The starting design is a 113-residue nanobody set against the chemotaxis protein CheX from Kineosporia. All structures here are modeled, and every effect on binding is a prediction drawn from them.

Target: MIDPAELAAAQPDLEMLLVEMIASVLGEQAEPTGERLPPAVGLAVSRLVIQDANDGSFLGIEVRAEGTLITTLAATLLGVAEPAPDDMLDVIAELGNIAGGNVKSLLCHNGQLSLPSAQLVFEQSGEAPDAIRAAAGLLGNVMELVVMPLPAADPQTRWPSGSAQHEAEVSSL

Starting nanobody: QVQLQESGGGLVQAGGSLRLSCAASGNPSSIYVMGWYRQAPGKEREFVAAITWDGSTYYADSVKGRFTISRDNAKNTVYLQMNSLKPEDTAVYYCASNFGGYWGQGTQVTVSS

Backbone model:
Amino acid sequence: MIDPAELAAAQPDLEMLLVEMIASVLGEQAEPTGERLPPAVGLAVSRLVIQDANDGSFLGIEVRAEGTLITTLAATLLGVAEPAPDDMLDVIAELGNIAGGNVKSLLCHNGQLSLPSAQLVFEQSGEAPDAIRAAAGLLGNVMELVVMPLPAADPQTRWPSGSAQHEAEVSSL
Amino acid sequence: QVQLQESGGGLVQAGGSLRLSCAASGNPSSIYVMGWYRQAPGKEREFVAAITWDGSTYYADSVKGRFTISRDNAKNTVYLQMNSLKPEDTAVYYCASNFGGYWGQGTQVTVSS
């Protein structure tokens, strides 16, 4: 798997990847931003892992969107005037899958990508010190792509903690 | 448009309980998430609890085990039962829907030591 210095050097490529995904998949113009998500914001989050074919280590991938942003995108992308929680989770899971495939091609072409999980998160967690963050502004909101090394091969490998949440069970269709 | 009205705030002694209510009107069928947030003087607004349309509940670590969110779909009302209140729970509590797309006016909760 990519070493931490190579991952850190990939940050500009992850920004471009995120902006290009937003343009091609969502049809929206976006710009890289240093803006962080505001406190007390609900998020839709998708998580995937890439397992390195050579050493079995994991690279973690997380796509985060503000809840109001994902609601707007769900309405547009799915053609649903009043999106439900399942619509929002379906959209963030699909974005996670696309971002995961792109990160795999960029950083770990021969790795094996997991299926995405998706959940609503109402309190931001802390980040691993070696995580790389890319963020893009669109429609007055923020979308984030986070990539981090994961030390264990366990599918239950924990993401950085720091928030309380009660996850709804969701699987990607 | 959705309109949210909080009630049930007040003054309580530490260790006591309060129950907040948030009634939704206007177009309540468009609500997928109802939540409670709070803002103490000089601090940023912070998440307290949320409930989604499918009944899943979410809590901040600081209130887990003490607060319970619930809803009554027939009344389009969400409740926050706050037990074992502490002085640090003192804040204006806001009801919000759809991740802050709609906000109530806030209700003051004061917990005296």

Numbering is sequential along each chain, not an antibody scheme. The nanobody's Val33, Phe47, Ala50, Tyr58 and Phe99 gather around Phe122, on a target strand. Its Tyr32, Thr52 and Trp53 meet Pro85, in a target helix. Substitutions are always in the nanobody, and the parent is the best design so far.

## Variant 1

With Tyr32→Phe, Tyr58→Ile and Phe99→Tyr, predicted binding deteriorates sharply. These changes span CDR1, CDR2 and CDR3, disturbing residues beside both target Pro85 and Phe122. No reliable pose emerges, so the cause is unclear.

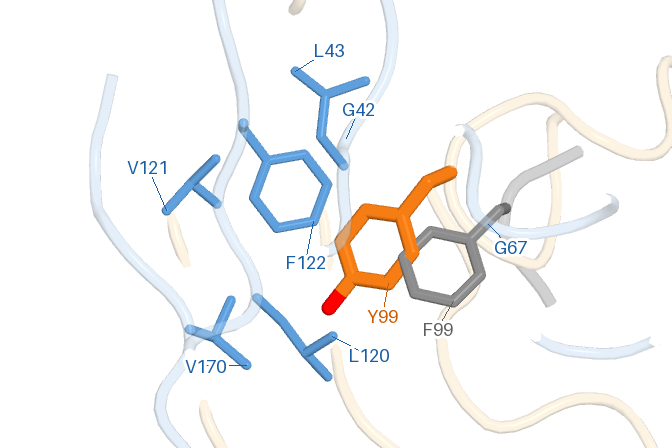
Phe99→Tyr near target Leu120 and Phe122, with the old side chain gray, the new orange and target residues blue. Dashes in these pictures mark polar contacts in a single prediction; the text goes by what most predictions agree on, which may be fewer bonds.

## Variant 2

The Tyr58→Pro, Phe99→Tyr variant is predicted to bind more tightly, and becomes the parent. The pose shifts. Pro58 keeps only target Phe122 from the tyrosine's broad footprint, while Tyr99 lies against target Leu120, Val121, Phe122 and His166. Framework Tyr37 gains a hydrogen bond to the backbone of target Phe122, and nanobody Asp61 no longer crowds the like charge of target Glu123. Either could help.

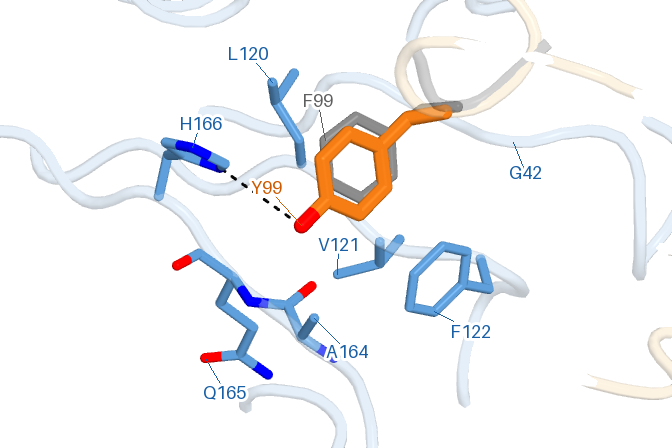
Phe99→Tyr near target Leu120, Phe122 and His166, with the old binder laid onto the new pose.

## Variant 3

Ser30→Val, Tyr99→Phe and Tyr102→Asn are predicted to underperform the parent. Val30 still touches target Glu82, but the pose moves and Phe99 leaves target Val121, Phe122 and His166. In CDR3, Asn102 gives up the tyrosine's contact with target Thr71 and hydrogen bond to Glu82, perhaps because it is too short.

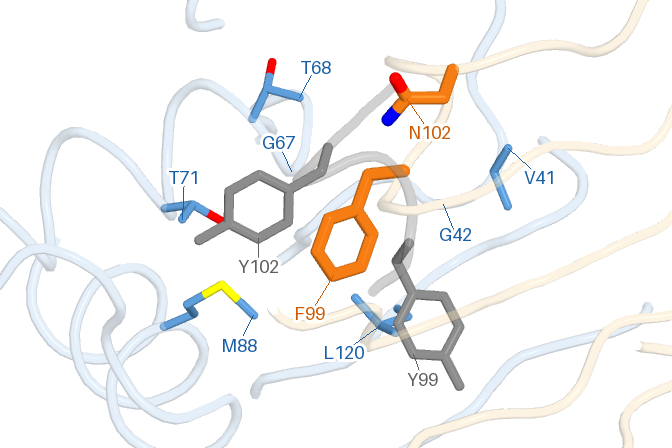
Tyr99→Phe and Tyr102→Asn near target Gly67, Thr71 and Leu120.

## Variant 4

For Pro58→Ser with Asn98→Lys, expected binding falls steeply, and the placement is uncertain. Serine offers target Phe122 less nonpolar surface, and lysine brings a long, charged chain where Asn98 only grazed target Pro83 and Met88.

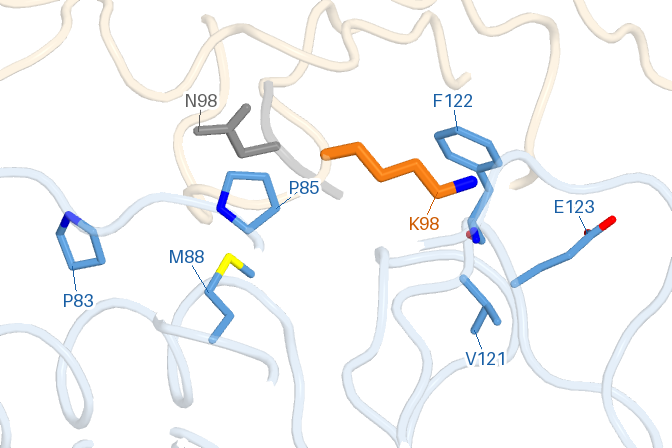
Asn98→Lys near target Pro83 and Met88, laid onto the parent's pose.

## Variant 5

Combining Tyr32→Phe, Pro58→Lys and Tyr99→Phe is expected to weaken binding greatly. Both tyrosines lose their hydroxyls, one beside target Pro85 and the other beside Phe122, which Pro58 also touched. Without a dependable pose, the effects cannot be separated.

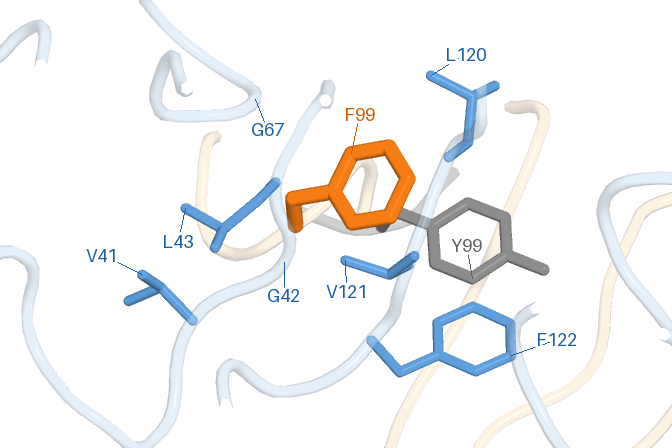
Tyr99→Phe near target Leu120, Val121 and Phe122.

## Variant 6

Pro58→Asn with Tyr99→Phe ranks far below the parent in predicted binding and finds no settled pose. Both original residues touched target Phe122. A polar amide may cover that ring poorly, and the missing hydroxyl may matter too.

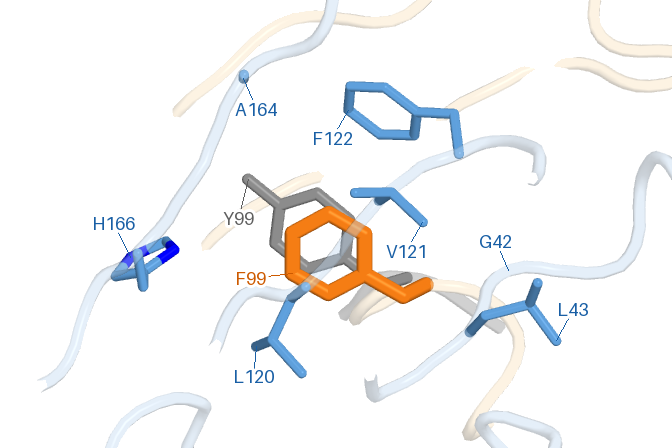
Tyr99→Phe near target Phe122 and His166, laid onto the parent's pose.

## Variant 7

With Ser56→Leu, Tyr99→Ser and Tyr102→Phe, modeled binding drops heavily, with no clear docking. Ser56 had no lasting contact to lose. However, Ser99 cannot cover the target strand as a ring does, and Phe102 lacks a hydroxyl to offer target Glu82.

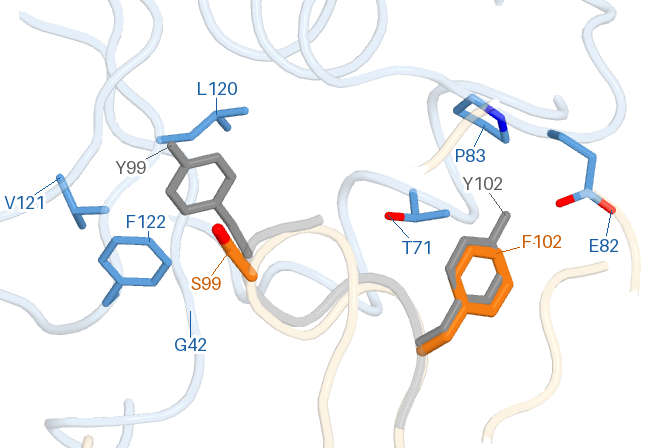
Tyr99→Ser and Tyr102→Phe near target Phe122 and Glu82, laid onto the parent's pose.

## Variant 8

The Tyr32→Phe, Thr52→Glu variant is expected to bind more tightly, and both changes carry forward. Phe32 keeps the tyrosine's contacts with target Ala84 and Pro85, so the hydroxyl looks dispensable. Thr52 had no persistent partner, whereas the longer Glu52 just reaches target Phe122 and His166. Such light contact hardly explains the gain.

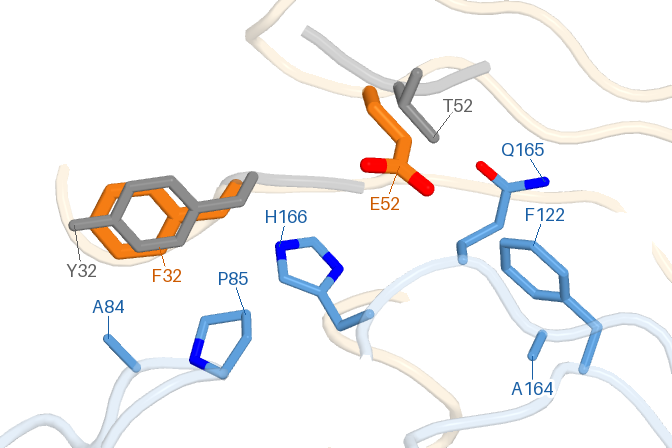
Tyr32→Phe and Thr52→Glu near target Pro85, Phe122 and His166.

## Variant 9

Phe32→Leu and Tyr99→Leu leave the design far behind its parent in expected binding, without a trustworthy pose. Leucine stays hydrophobic but loses the flat face that probably suits target Pro85 on one side and Leu120 to Phe122 on the other.

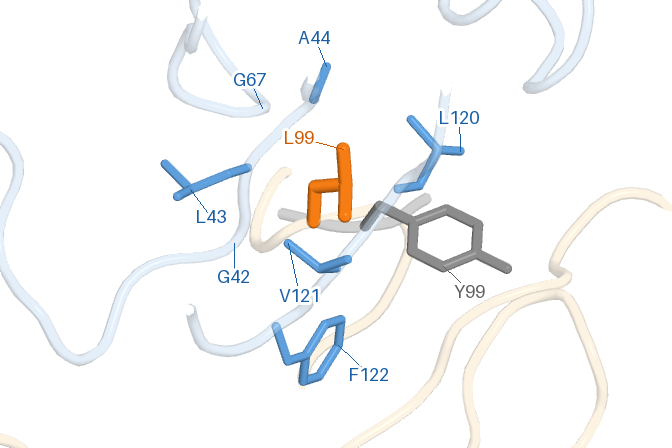
Tyr99→Leu near target Leu120, Val121 and Phe122.

## Variant 10

For Glu52→Trp with Gly100→Ser, predicted binding worsens greatly and the pose is unresolved. Tryptophan may be too bulky beside target Phe122 and His166. Serine also restricts the CDR3 backbone where Gly100 hydrogen-bonded to target Thr68.

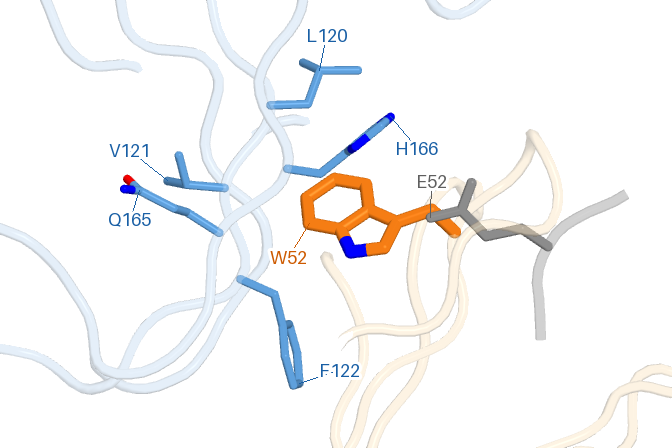
Glu52→Trp near target Phe122, Gln165 and His166.

## Variant 11

The Phe32→Leu, Tyr99→Trp variant is predicted to bind much more weakly, and has no convincing placement. Position 99 stays aromatic, but an indole may fit the target strand poorly. Leu32, facing target Pro85, is again an equal suspect.

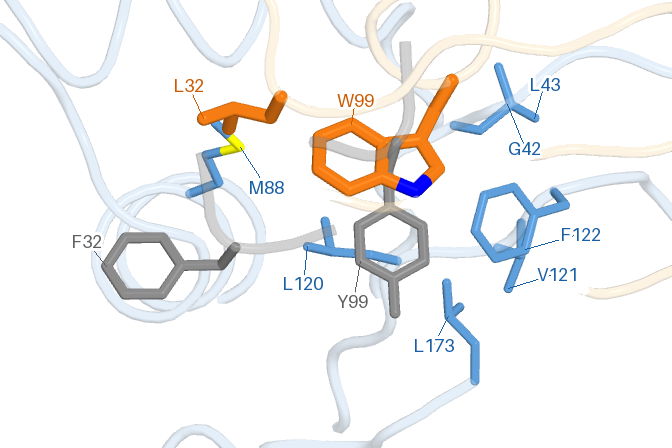
Tyr99→Trp and Phe32→Leu near target Met88, Leu120 and Phe122.

## Variant 12

Asn98→Asp, Tyr99→Trp and Gly100→Glu are predicted to underperform badly, leaving the docking uncertain. They enlarge the central ring and flank it with acids. Burying those charges near target Met88 and Thr68 could be costly.

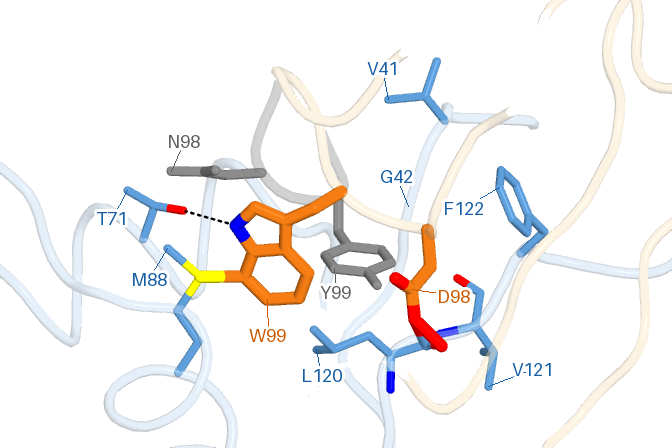
Tyr99→Trp and Asn98→Asp near target Met88, Leu120 and Phe122.

## Variant 13

With Glu52→Tyr and Tyr102→His, computed binding declines sharply, and no firm pose remains. Another ring replaces the acid near target His166, while histidine offers target Thr71 a smaller, more polar surface. Either might be responsible.

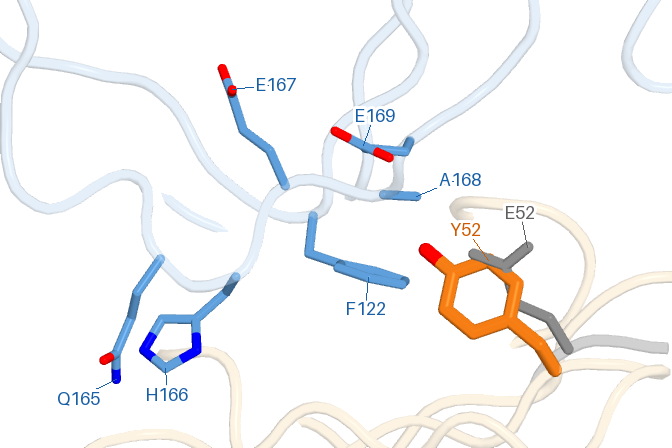
Glu52→Tyr near target Phe122, Gln165 and His166.

## Variant 14

The Gly100→Ser, Gly101→His variant is predicted to bind more tightly, and is the new parent. Gly100 held target Thr68 through backbone hydrogen bonds; Ser100 touches target Val41 and bonds to the backbone of Gly42. Where Gly101 only skimmed the target helix, His101 rests against Thr68 and Thr71 and hydrogen-bonds to Thr68.

Framework Arg45 also gains a bond to the backbone of target Ala40, though a few contacts elsewhere lapse. The new side chains plausibly fill space the glycines left empty. Ser100 is evidently acceptable here, which shifts suspicion in variant 10 toward Trp52.

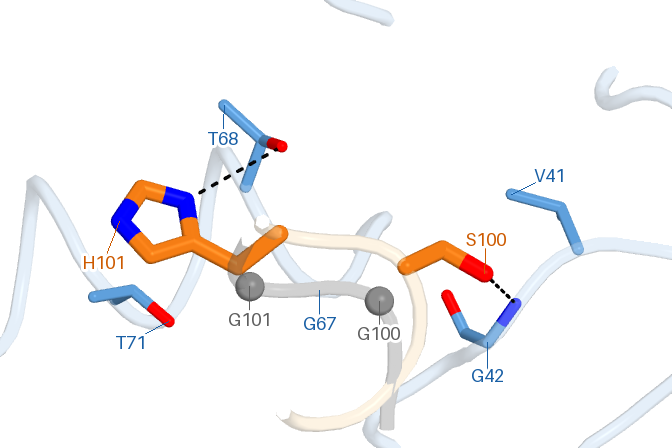
Gly100→Ser and Gly101→His near target Val41, Gly42, Thr68 and Thr71.

## Variant 15

Ser30→Asp with Pro58→Leu falls far short of the parent in predicted binding, with no secure pose. Ser30 touched target Glu82, so aspartate may be repelled. Leucine's branched chain may also sit awkwardly against target Phe122.

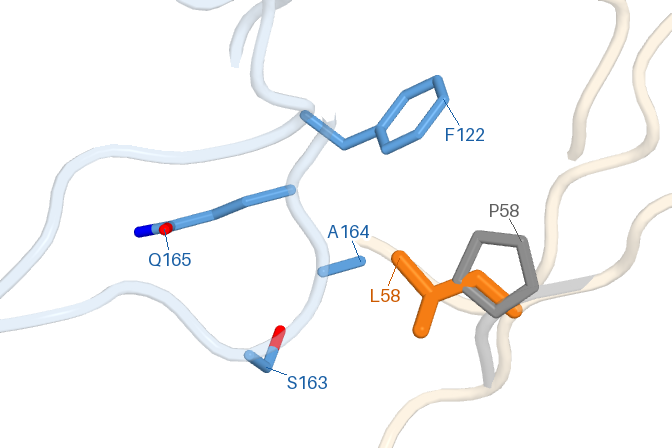
Pro58→Leu near target Phe122 and Ser163, laid onto the parent's pose.

## Variant 16

For Pro58→Asn and Ser100→Phe, expected binding suffers a large loss and the placement is doubtful. Phenylalanine cannot make serine's side-chain hydrogen bonds and may crowd target Val41 and Gly42. Asn58, beside target Phe122, also appeared in unsuccessful variant 6.

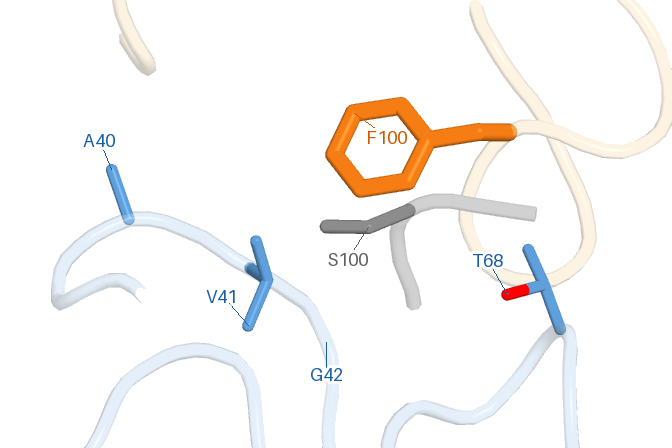
Ser100→Phe near target Val41, Gly42 and Thr68.

## Variant 17

Together, Ser29→Asp, Trp53→Asp and Pro58→Lys are expected to tighten binding, and all carry forward. Neither aspartate holds a steady contact, so the tryptophan's contact with target Pro85 is lost. Lys58 keeps target Phe122, probably through its long nonpolar stem, and reaches Ser163. The nanobody's Phe47 regains target Glu123, and its Tyr99 regains target His166.

Both Lys58 and Phe32 have now appeared in improved designs, making Phe99 the likelier liability in variant 5, although the backgrounds differ.

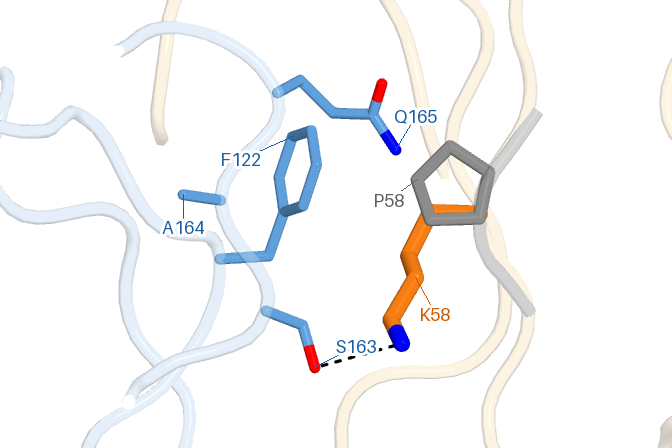
Pro58→Lys near target Phe122 and Ser163.

## Variant 18

The Asn27→Glu, Ser30→Arg, Glu52→Leu variant is predicted to bind far less well than the parent. Glu27 trades a hydrogen bond to target Glu82 for a glancing contact between like charges, although Arg30 bonds to that residue's backbone. In this parent, Glu52 touches target Gln165 and hydrogen-bonds to His166; Leu52 loses both and merely brushes Phe122. Framework Arg45 also loses its bond to target Ala40. These losses apparently outweigh the new bond.

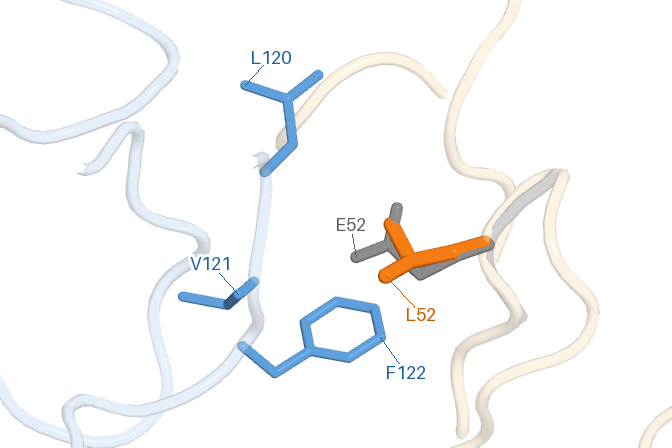
Glu52→Leu near target Leu120, Val121 and Phe122, with the old binder laid onto the new pose.

## What the target favors

Variant 17 is the best overall, with a confidently modeled interface and far better predicted binding than the start. It carries Ser29→Asp, Tyr32→Phe, Thr52→Glu, Trp53→Asp, Tyr58→Lys, Phe99→Tyr, Gly100→Ser and Gly101→His.

Final nanobody: QVQLQESGGGLVQAGGSLRLSCAASGNPDSIFVMGWYRQAPGKEREFVAAIEDDGSTKYADSVKGRFTISRDNAKNTVYLQMNSLKPEDTAVYYCASNYSHYWGQGTQVTVSS

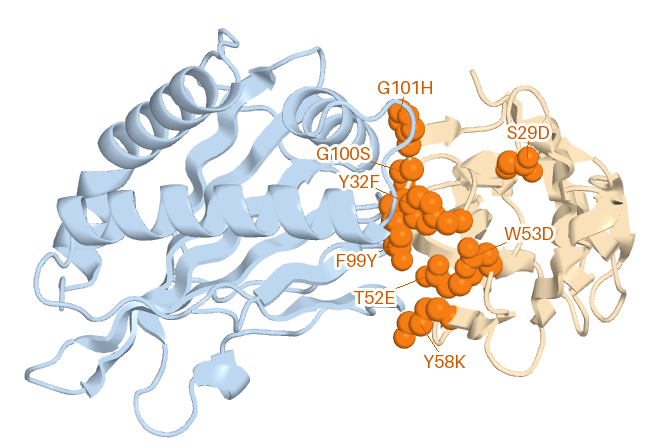
The final complex, with the target pale blue, the binder pale orange and side chains that differ from the start as orange spheres.

No substitution was tested alone, so individual preferences remain inferences. The predictions favor enclosing target Phe122 with the nanobody's Val33, Phe47, Ala50, Tyr99 and a lysine or proline at 58. Tyrosine at 99 is the most consistent preference, since every variant replacing it fared worse. An aromatic ring at 32 suits target Pro85.

Around that core, the models favor polar partners: Glu52 for target His166, a small Ser100 for the backbone of target Gly42, His101 for target Thr68, and Asn27 for target Glu82. Framework Tyr37 and Arg45 add hydrogen bonds to the target's backbone.

The predictions argue against large rings or leucine at 52, leucine at 32, bulky or acidic residues at 100, and new acids at 27 or 30, next to target Glu82.